Residue substitutions in a nanobody modelled against the MepB protein

The target is the MepB protein from Bacillales; the sequence used may be one domain of it. The binder is a nanobody of 119 residues. All structures described here are models, and whether a substitution strengthens, weakens or preserves binding is likewise computed, not measured. Whether any of these designs binds in reality is unknown.

Target sequence: MKDFYRTLSFMNETIYRPIGLLIGNIQAEEQNAKYKAGTFQLSHKTIRFRVANNTPNKIGQFVAVWKKDDENKNRPYTYDEALDLLVVTVFKNRYEYGQFIFPKDILLKNNLLKTDSTEGKMGFRVYPEWDRPESSQGLKTQKWQLRYFIDMKEKKRTELLKWFGQ

Starting binder sequence: QVQLQESGGGLVQSGGSLRLSCAASRNILIFSIMGWYRQAPGNQRELVASITSEGSAYYVDSVKGRFTISRDIAENTVYLQMNSLNPEDTAVYYCKGALTRSGSLTAYWGKGTQVTVSS

Modelled complex:
Amino acid sequence: MKDFYRTLSFMNETIYRPIGLLIGNIQAEEQNAKYKAGTFQLSHKTIRFRVANNTPNKIGQFVAVWKKDDENKNRPYTYDEALDLLVVTVFKNRYEYGQFIFPKDILLKNNLLKTDSTEGKMGFRVYPEWDRPESSQGLKTQKWQLRYFIDMKEKKRTELLKWFGQ
Amino acid sequence: QVQLQESGGGLVQSGGSLRLSCAASRNILIFSIMGWYRQAPGNQRELVASITSEGSAYYVDSVKGRFTISRDIAENTVYLQMNSLNPEDTAVYYCKGALTRSGSLTAYWGKGTQVTVSS
Repeated sequence: MKDFYRTLSFMNETIYRPIGLLIGNIQAEEQNAKYKAGTFQLSHKTIRFRVANNTPNKIGQFVAVWKKDDENKNRPYTYDEALDLLVVTVFKNRYEYGQFIFPKDILLKNNLLKTDSTEGKMGFRVYPEWDRPESSQGLKTQKWQLRYFIDMKEKKRTELLKWFGQ
Repeated sequence: QVQLQESGGGLVQSGGSLRLSCAASRNILIFSIMGWYRQAPGNQRELVASITSEGSAYYVDSVKGRFTISRDIAENTVYLQMNSLNPEDTAVYYCKGALTRSGSLTAYWGKGTQVTVSS
């Protein structure tokens, strides 16, 4: 998908290269292509990448995180299939954006990955700091998600390094 | 079919050493990155050390200077030499390899090997 490569090139030039993170092994994913899906290596971390989308009449943005099973049906990723980080990009507008940086164990803790004891999910809502959810469940979800959120303003981009040990 | 099998775990006294092996069913150079992770009871699985296909190694701070990742390409094996072990190193150790499959970077895991460090 060309949109994935275009988006990733923008991220590399505005975030990764300036802060010294090395991108490699870039693969666009056909599954979830509406969300500019792909995978890559970023220094010593393996990354699953998405861009969330607005949906009509709902606060927050939606992202799909499913794969096909052997019977060609959609299912959640398992804990073992999860890469080191799920990175979900959210745009406020054409040039202003943030990223959620979710370690796999945080995804597990929040029932987003399948195990023997958790169902996982094939998609979920993210609430960047500029969204104002009104329901108690939305506020609760935003509260934990914002711990993993970086508004990609120039001053804050280096906060990403905490996930990479420099 | 890609398979990874760990061995070399066991019980060791504090201050002792162990060498873990991860045998791959395929040439290990097909993996863009291979690594060792560990999981103690009640904790999350965490990276310990990794090595890229080019041979560049990375270590988390808690093991630097004590652990060494290496490989034998001819034997399709990745090693973790663990020295100066302490009880906090007690965990199941897992081998991971990542390679591109079906248009996606895909992780493969071994079954794990138990390391127990007694005081």

Residues are numbered sequentially along each chain, so binder numbers may differ from standard antibody schemes. The site on the target combines a loop (Asn25 to Glu29), neighbouring strands (Thr39 to Gln41, Thr46 and Arg48) with the Ser43–His44 turn, and an acidic stretch running from Tyr79 to Asp84, with Asp105 close by. In the starting model, binder Arg45 forms a salt bridge with target Asp80, and binder Lys96 forms one with target Asp84. Binder Trp109 hydrogen-bonds through its side chain to the backbone of Asp80. In CDR3, binder Leu105 lies against target Thr39, Phe40 and Thr46, while Thr100 and Ser104 reach the Asn25–Glu29 loop. Each candidate below is compared with the reference, meaning the best design so far.

1. The first candidate carries the CDR1 substitution Leu29Gly, and it is predicted to boost binding. Neither the leucine nor the glycine has a steady contact with the target, so the contacts do not explain the gain. Gly29 enters the reference.

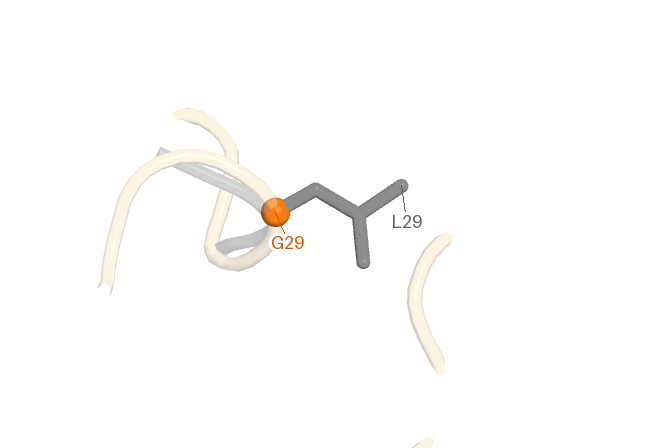
Close-up of Leu29Gly, old side chain in gray and new one in orange; target residues are blue in these views, but none lies close enough to be drawn here. Throughout, dashed lines are the polar contacts of just the one model drawn; the text follows the consensus of the predictions, so the two can differ.

2. The next candidate has Ala107Ser, near the end of CDR3. The substitution is predicted to diminish binding greatly. In the reference, Ala107 makes light contact with target Asp80 and Leu83; with serine, the modelling no longer settles on a reliable placement of the binder. A likely reason is that a polar hydroxyl suits the nonpolar side chain of Leu83 less well than a methyl group. The reference keeps Ala107.

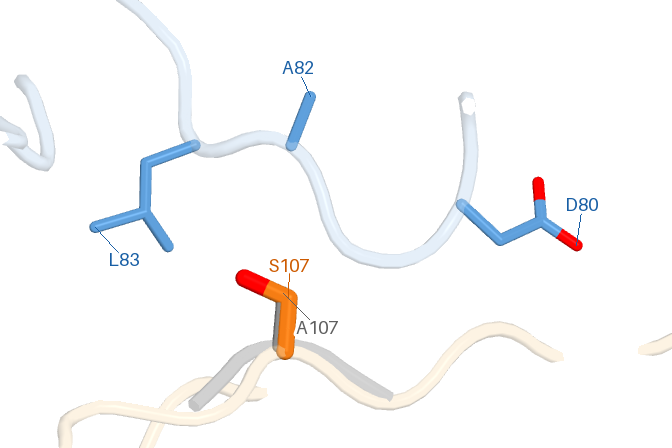
Close-up of Ala107Ser, laid onto the earlier design's pose, with target Asp80, Ala82 and Leu83.

3. Ser32Thr, in CDR1, is the third candidate, and it is predicted to diminish binding by a wide margin. Binder Ser32 hydrogen-bonds to target Asn25 and Gln41 and also rests against Asn25. Threonine keeps only the contact with Asn25, and the hydrogen bond from binder Thr100 to Asn25 disappears as well. Threonine retains the hydroxyl, so its additional methyl group may be what crowds this spot. Ser32 stays.

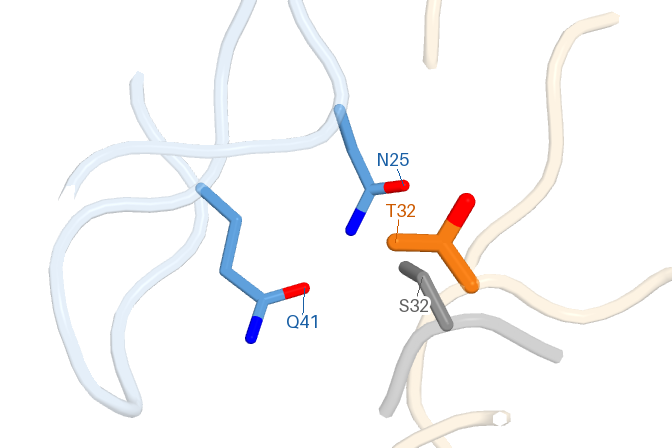
Close-up of Ser32Thr with target Asn25 and Gln41.

4. In CDR3, Thr100Ser is tried. Binding is again predicted to diminish greatly. Thr100 in the reference hydrogen-bonds to target Asn25 and lies against Gln27, whereas the serine version yields no dependable binding pose. Serine keeps the hydroxyl but lacks the methyl group, which suggests that threonine's nonpolar part matters too. Thr100 is retained.

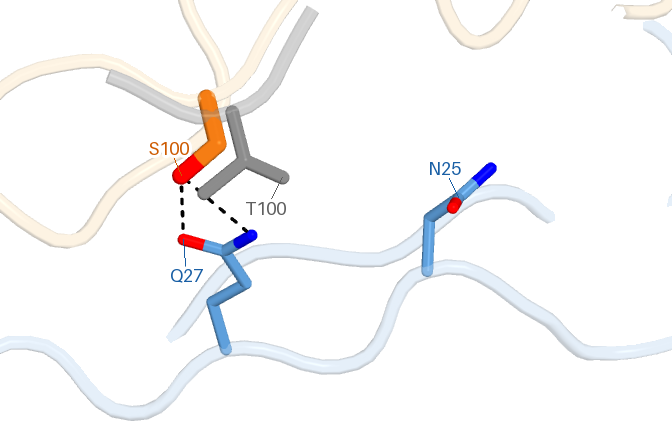
Close-up of Thr100Ser with target Asn25 and Gln27.

5. The same position receives Thr100Lys, and this candidate, too, is predicted to diminish binding strongly. The threonine contacts with target Asn25 and Gln27 have no trustworthy counterpart, because the model is unsure where the binder sits. Lysine is much longer and positively charged, probably too large for the space threonine occupies beside these two neutral residues. The reference is unchanged.

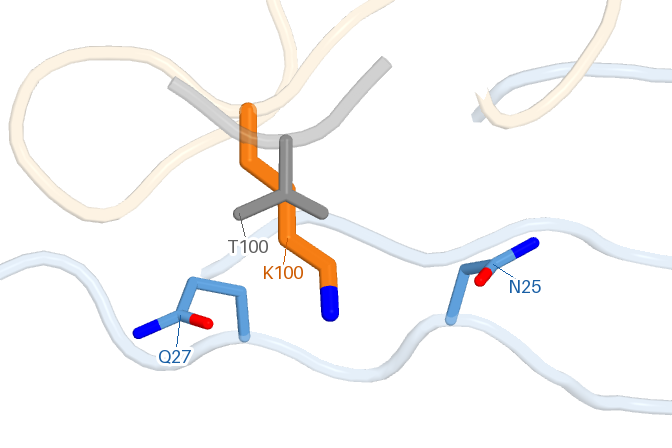
Close-up of Thr100Lys with target Asn25 and Gln27.

6. Ala107Pro returns to the end of CDR3, and it is predicted to boost binding. Where Ala107 only grazes target Asp80 and Leu83, Pro107 sits firmly against Glu81 and Leu83. The larger nonpolar surface of proline plausibly covers Leu83 better than alanine does, in keeping with the poor showing of serine here. Pro107 joins the reference.

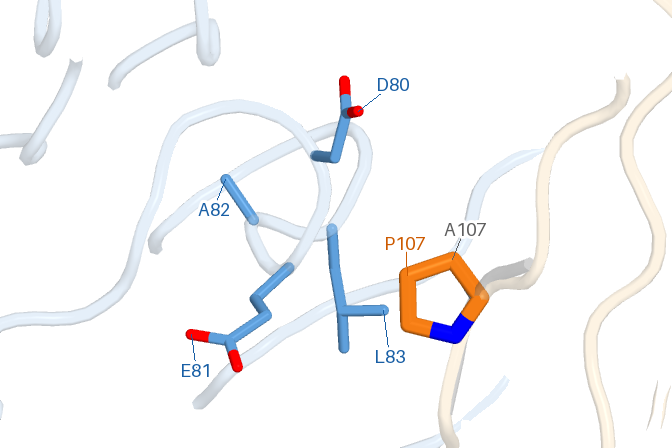
Close-up of Ala107Pro with target Asp80, Glu81, Ala82 and Leu83.

7. Four substitutions arrive together: Ser32Gly and Ile33Val in CDR1, Glu54Asp in CDR2 and Ala98Val in CDR3. As a set, they are predicted to boost binding. Gly32 gives up the serine's contacts with target Asn25 but forms a backbone hydrogen bond to Gln41. Val33 touches Gln41, His44 and Thr46 only lightly, where Ile33 had packed against Gln41 and His44. Residue 54 has no steady contact before or after. Val98 presses on Thr46, which Ala98 hardly reached; its greater nonpolar bulk may help. Elsewhere, binder Thr52 now meets His44, Arg101 gains a backbone hydrogen bond to Gln27, and Thr100 shifts from Gln27 to Asn25, losing its hydrogen bond there. Binder Lys96 loses its hydrogen bond to Thr46. No single substitution can be credited, and all four are carried forward.

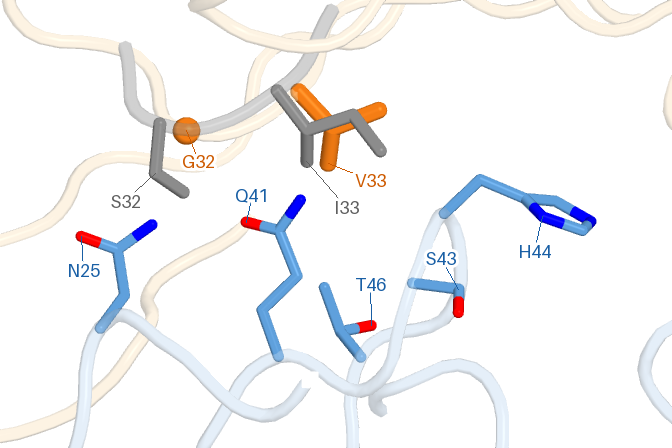
Close-up of Ser32Gly and Ile33Val with target Asn25, Gln41, Ser43, His44 and Thr46.

8. The candidate Thr100Ile is predicted to diminish binding severely. Isoleucine still lies against target Asn25, as threonine does, but contacts elsewhere vanish: the backbone hydrogen bonds from binder Gly32 to Gln41 and from Arg101 to Gln27, and the contact of Thr52 with His44. Exchanging a hydroxyl for nonpolar bulk appears ill suited to this polar part of the target. Thr100 remains.

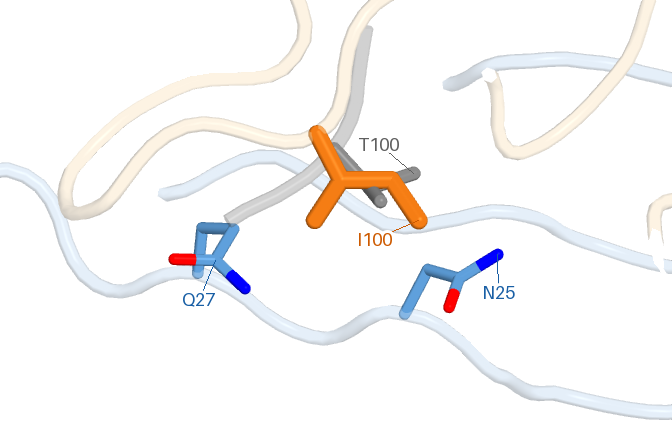
Close-up of Thr100Ile with target Asn25 and Gln27.

9. Gly103Val alters the CDR3 tip, and binding is predicted to diminish greatly. Gly103 has no side chain and meets target Gln27 through a backbone hydrogen bond. With valine, no pose can be relied on. The added branched side chain probably crowds a place where the backbone itself must come close. Gly103 is kept.

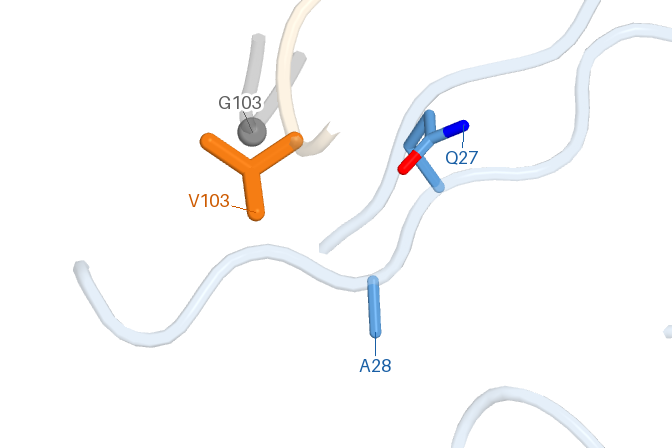
Close-up of Gly103Val with target Gln27 and Ala28.

10. Thr100Leu is the next candidate, and a large predicted loss of binding follows. The reference threonine rests on target Asn25; for leucine, the model finds no convincing arrangement. Like isoleucine, leucine is larger than threonine and lacks its hydroxyl, which may be the shared difficulty. The reference stands.

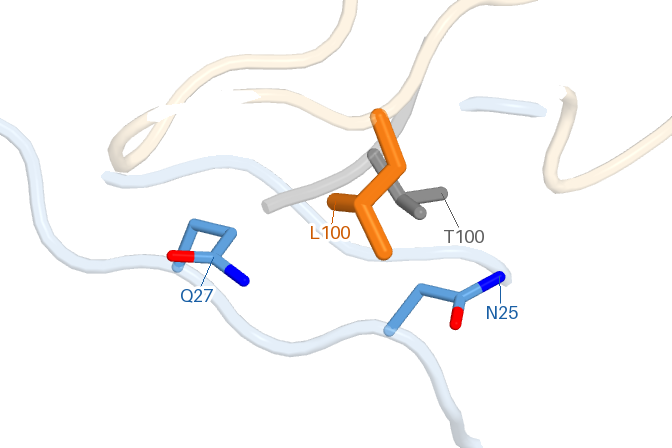
Close-up of Thr100Leu with target Asn25 and Gln27.

11. With Ser104Asn, also in CDR3, binding is predicted to diminish markedly. Ser104 makes a backbone hydrogen bond to target Gln27 and lies against Glu29 and Thr39. The asparagine version gives no well-defined complex. Asparagine is polar too, so its greater size is the likelier problem. Ser104 stays in place.

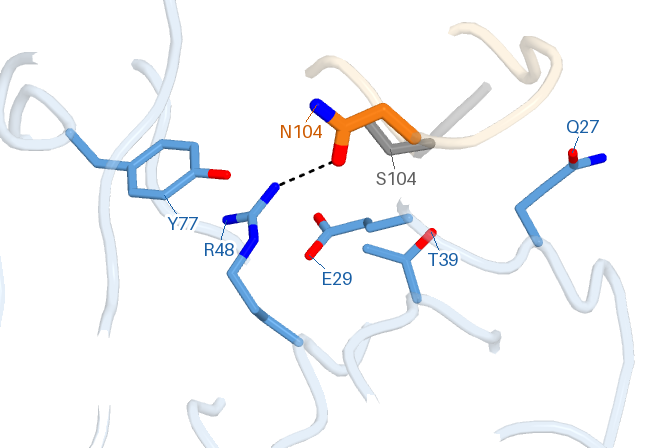
Close-up of Ser104Asn with target Gln27, Glu29, Thr39, Arg48 and Tyr77.

12. This candidate combines Gly32Ser and Val33Ala in CDR1 with Ser104Phe and Leu105Pro in CDR3. Together they are predicted to diminish binding greatly, and the binder's position becomes uncertain. In the reference, Gly32 has its backbone hydrogen bond to target Gln41, and Val33 lightly touches Gln41, His44 and Thr46. Ser104 contacts Gln27, Glu29 and Thr39, while Leu105 hydrogen-bonds through its backbone to Thr39 and covers Thr39, Phe40, Thr46 and Leu83. The bulk of phenylalanine and the loss of the leucine side chain are plausible causes, but the combination does not separate them. None of the four is adopted.

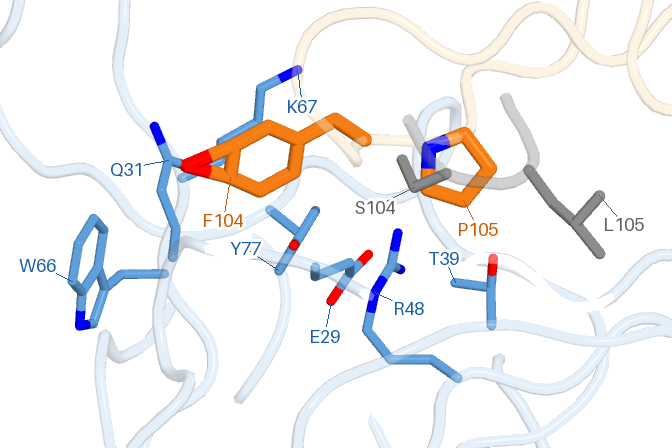
Close-up of Ser104Phe and Leu105Pro with target Glu29, Gln31, Thr39, Arg48, Trp66, Lys67 and Tyr77.

13. Pro107Ala restores the original residue at this position, now within the updated reference. It is predicted to diminish binding greatly. Pro107 packs against target Glu81 and Leu83, and with alanine the pose is no longer dependable. The smaller side chain offers less nonpolar surface to Leu83, although the contacts alone do not explain so large a drop. Pro107 remains.

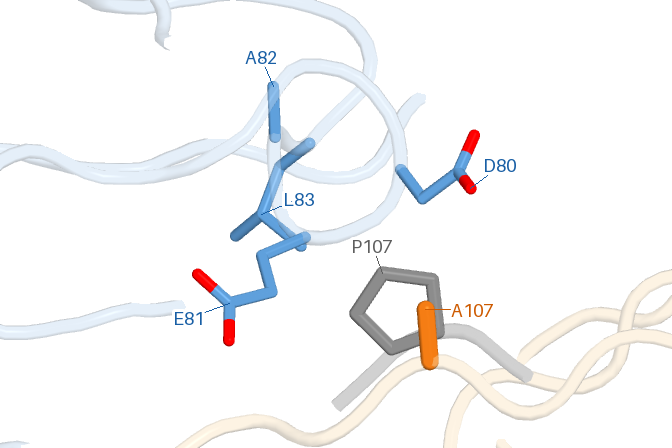
Close-up of Pro107Ala with target Asp80, Glu81, Ala82 and Leu83.

14. Ser102Gly is predicted to leave binding essentially unchanged. The backbone hydrogen bonds of binder Ser102 and Arg101 to target Gln27 are lost, while Thr100 gains one to the same residue, and Gly102 still touches it lightly. Since Ser102 uses its backbone here, its side chain probably matters little. With no predicted gain, the reference keeps serine.

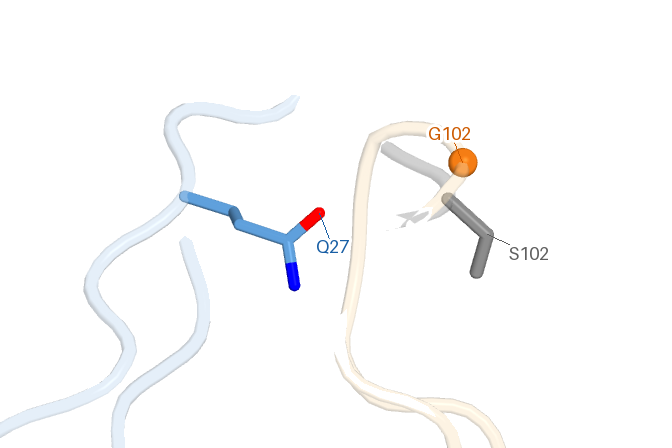
Close-up of Ser102Gly with target Gln27.

15. The last candidate, Ser102Asp, is predicted to diminish binding strongly. The backbone hydrogen bond from Ser102 to target Gln27 has no reliable equivalent in the aspartate model. Glycine is tolerated at this position, so the trouble probably lies in what aspartate adds, namely a larger side chain with a negative charge. Ser102 is retained.

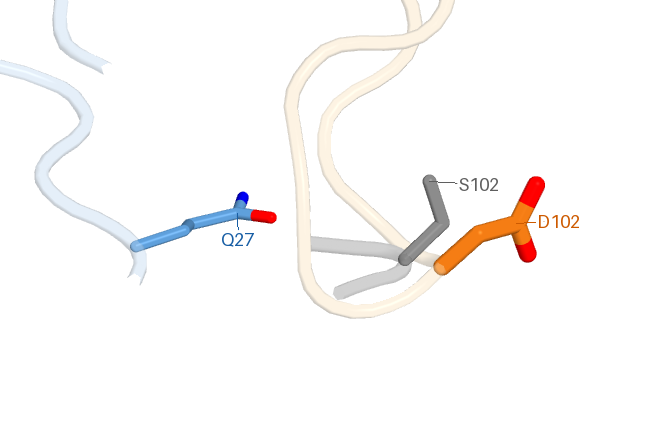
Close-up of Ser102Asp with target Gln27.

The best design overall is therefore the reference as it stood after the seventh candidate. It carries Leu29Gly, Ser32Gly, Ile33Val, Glu54Asp, Ala98Val and Ala107Pro, and is predicted to bind far better than the starting nanobody.

Final binder sequence: QVQLQESGGGLVQSGGSLRLSCAASRNIGIFGVMGWYRQAPGNQRELVASITSDGSAYYVDSVKGRFTISRDIAENTVYLQMNSLNPEDTAVYYCKGVLTRSGSLTPYWGKGTQVTVSS

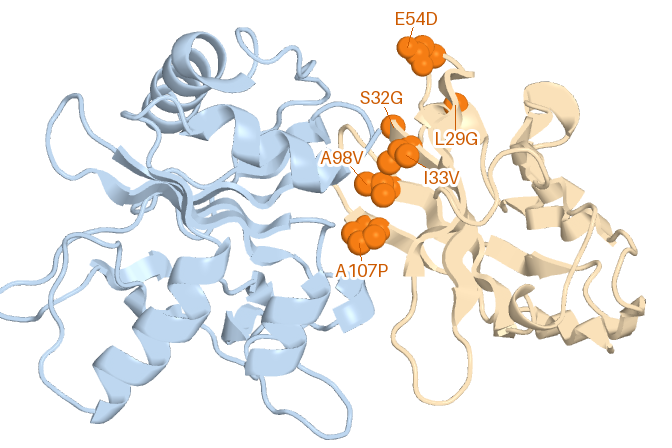
The whole final complex, target in pale blue and binder in pale orange, with side chains that differ from the start shown as orange spheres.

What this target wants from a binder, as far as the predictions show, is a close-fitting CDR3 flanked by positive charge. Basic side chains at binder positions 45 and 96 pair with target Asp80 and Asp84, and Trp109 adds a hydrogen bond to the backbone of Asp80; these three were never varied, so their importance is inferred from contacts alone. Facing the Asn25–Glu29 loop, the predictions favor threonine at position 100 over serine, lysine, isoleucine or leucine, glycine at 103 over valine, and serine at 104 over asparagine. Position 102 accepts serine or glycine, but not aspartate. Much of the contact with target Gln27 comes from the binder's backbone, so added bulk or negative charge along this stretch is best avoided.

Nonpolar side chains appear to suit the neighbouring surface: leucine at 105 against Thr39, Phe40, Thr46 and Leu83, and proline at 107 against Leu83, where serine and, in the later reference, alanine fare much worse. Valine at 98 and glycine at 32 look compatible, but they were tested only alongside other substitutions, as was the replacement of Leu105, so their separate effects remain open. Threonine at 32 is disfavored in the early reference. Glycine at 29 is favored for reasons the contacts do not reveal.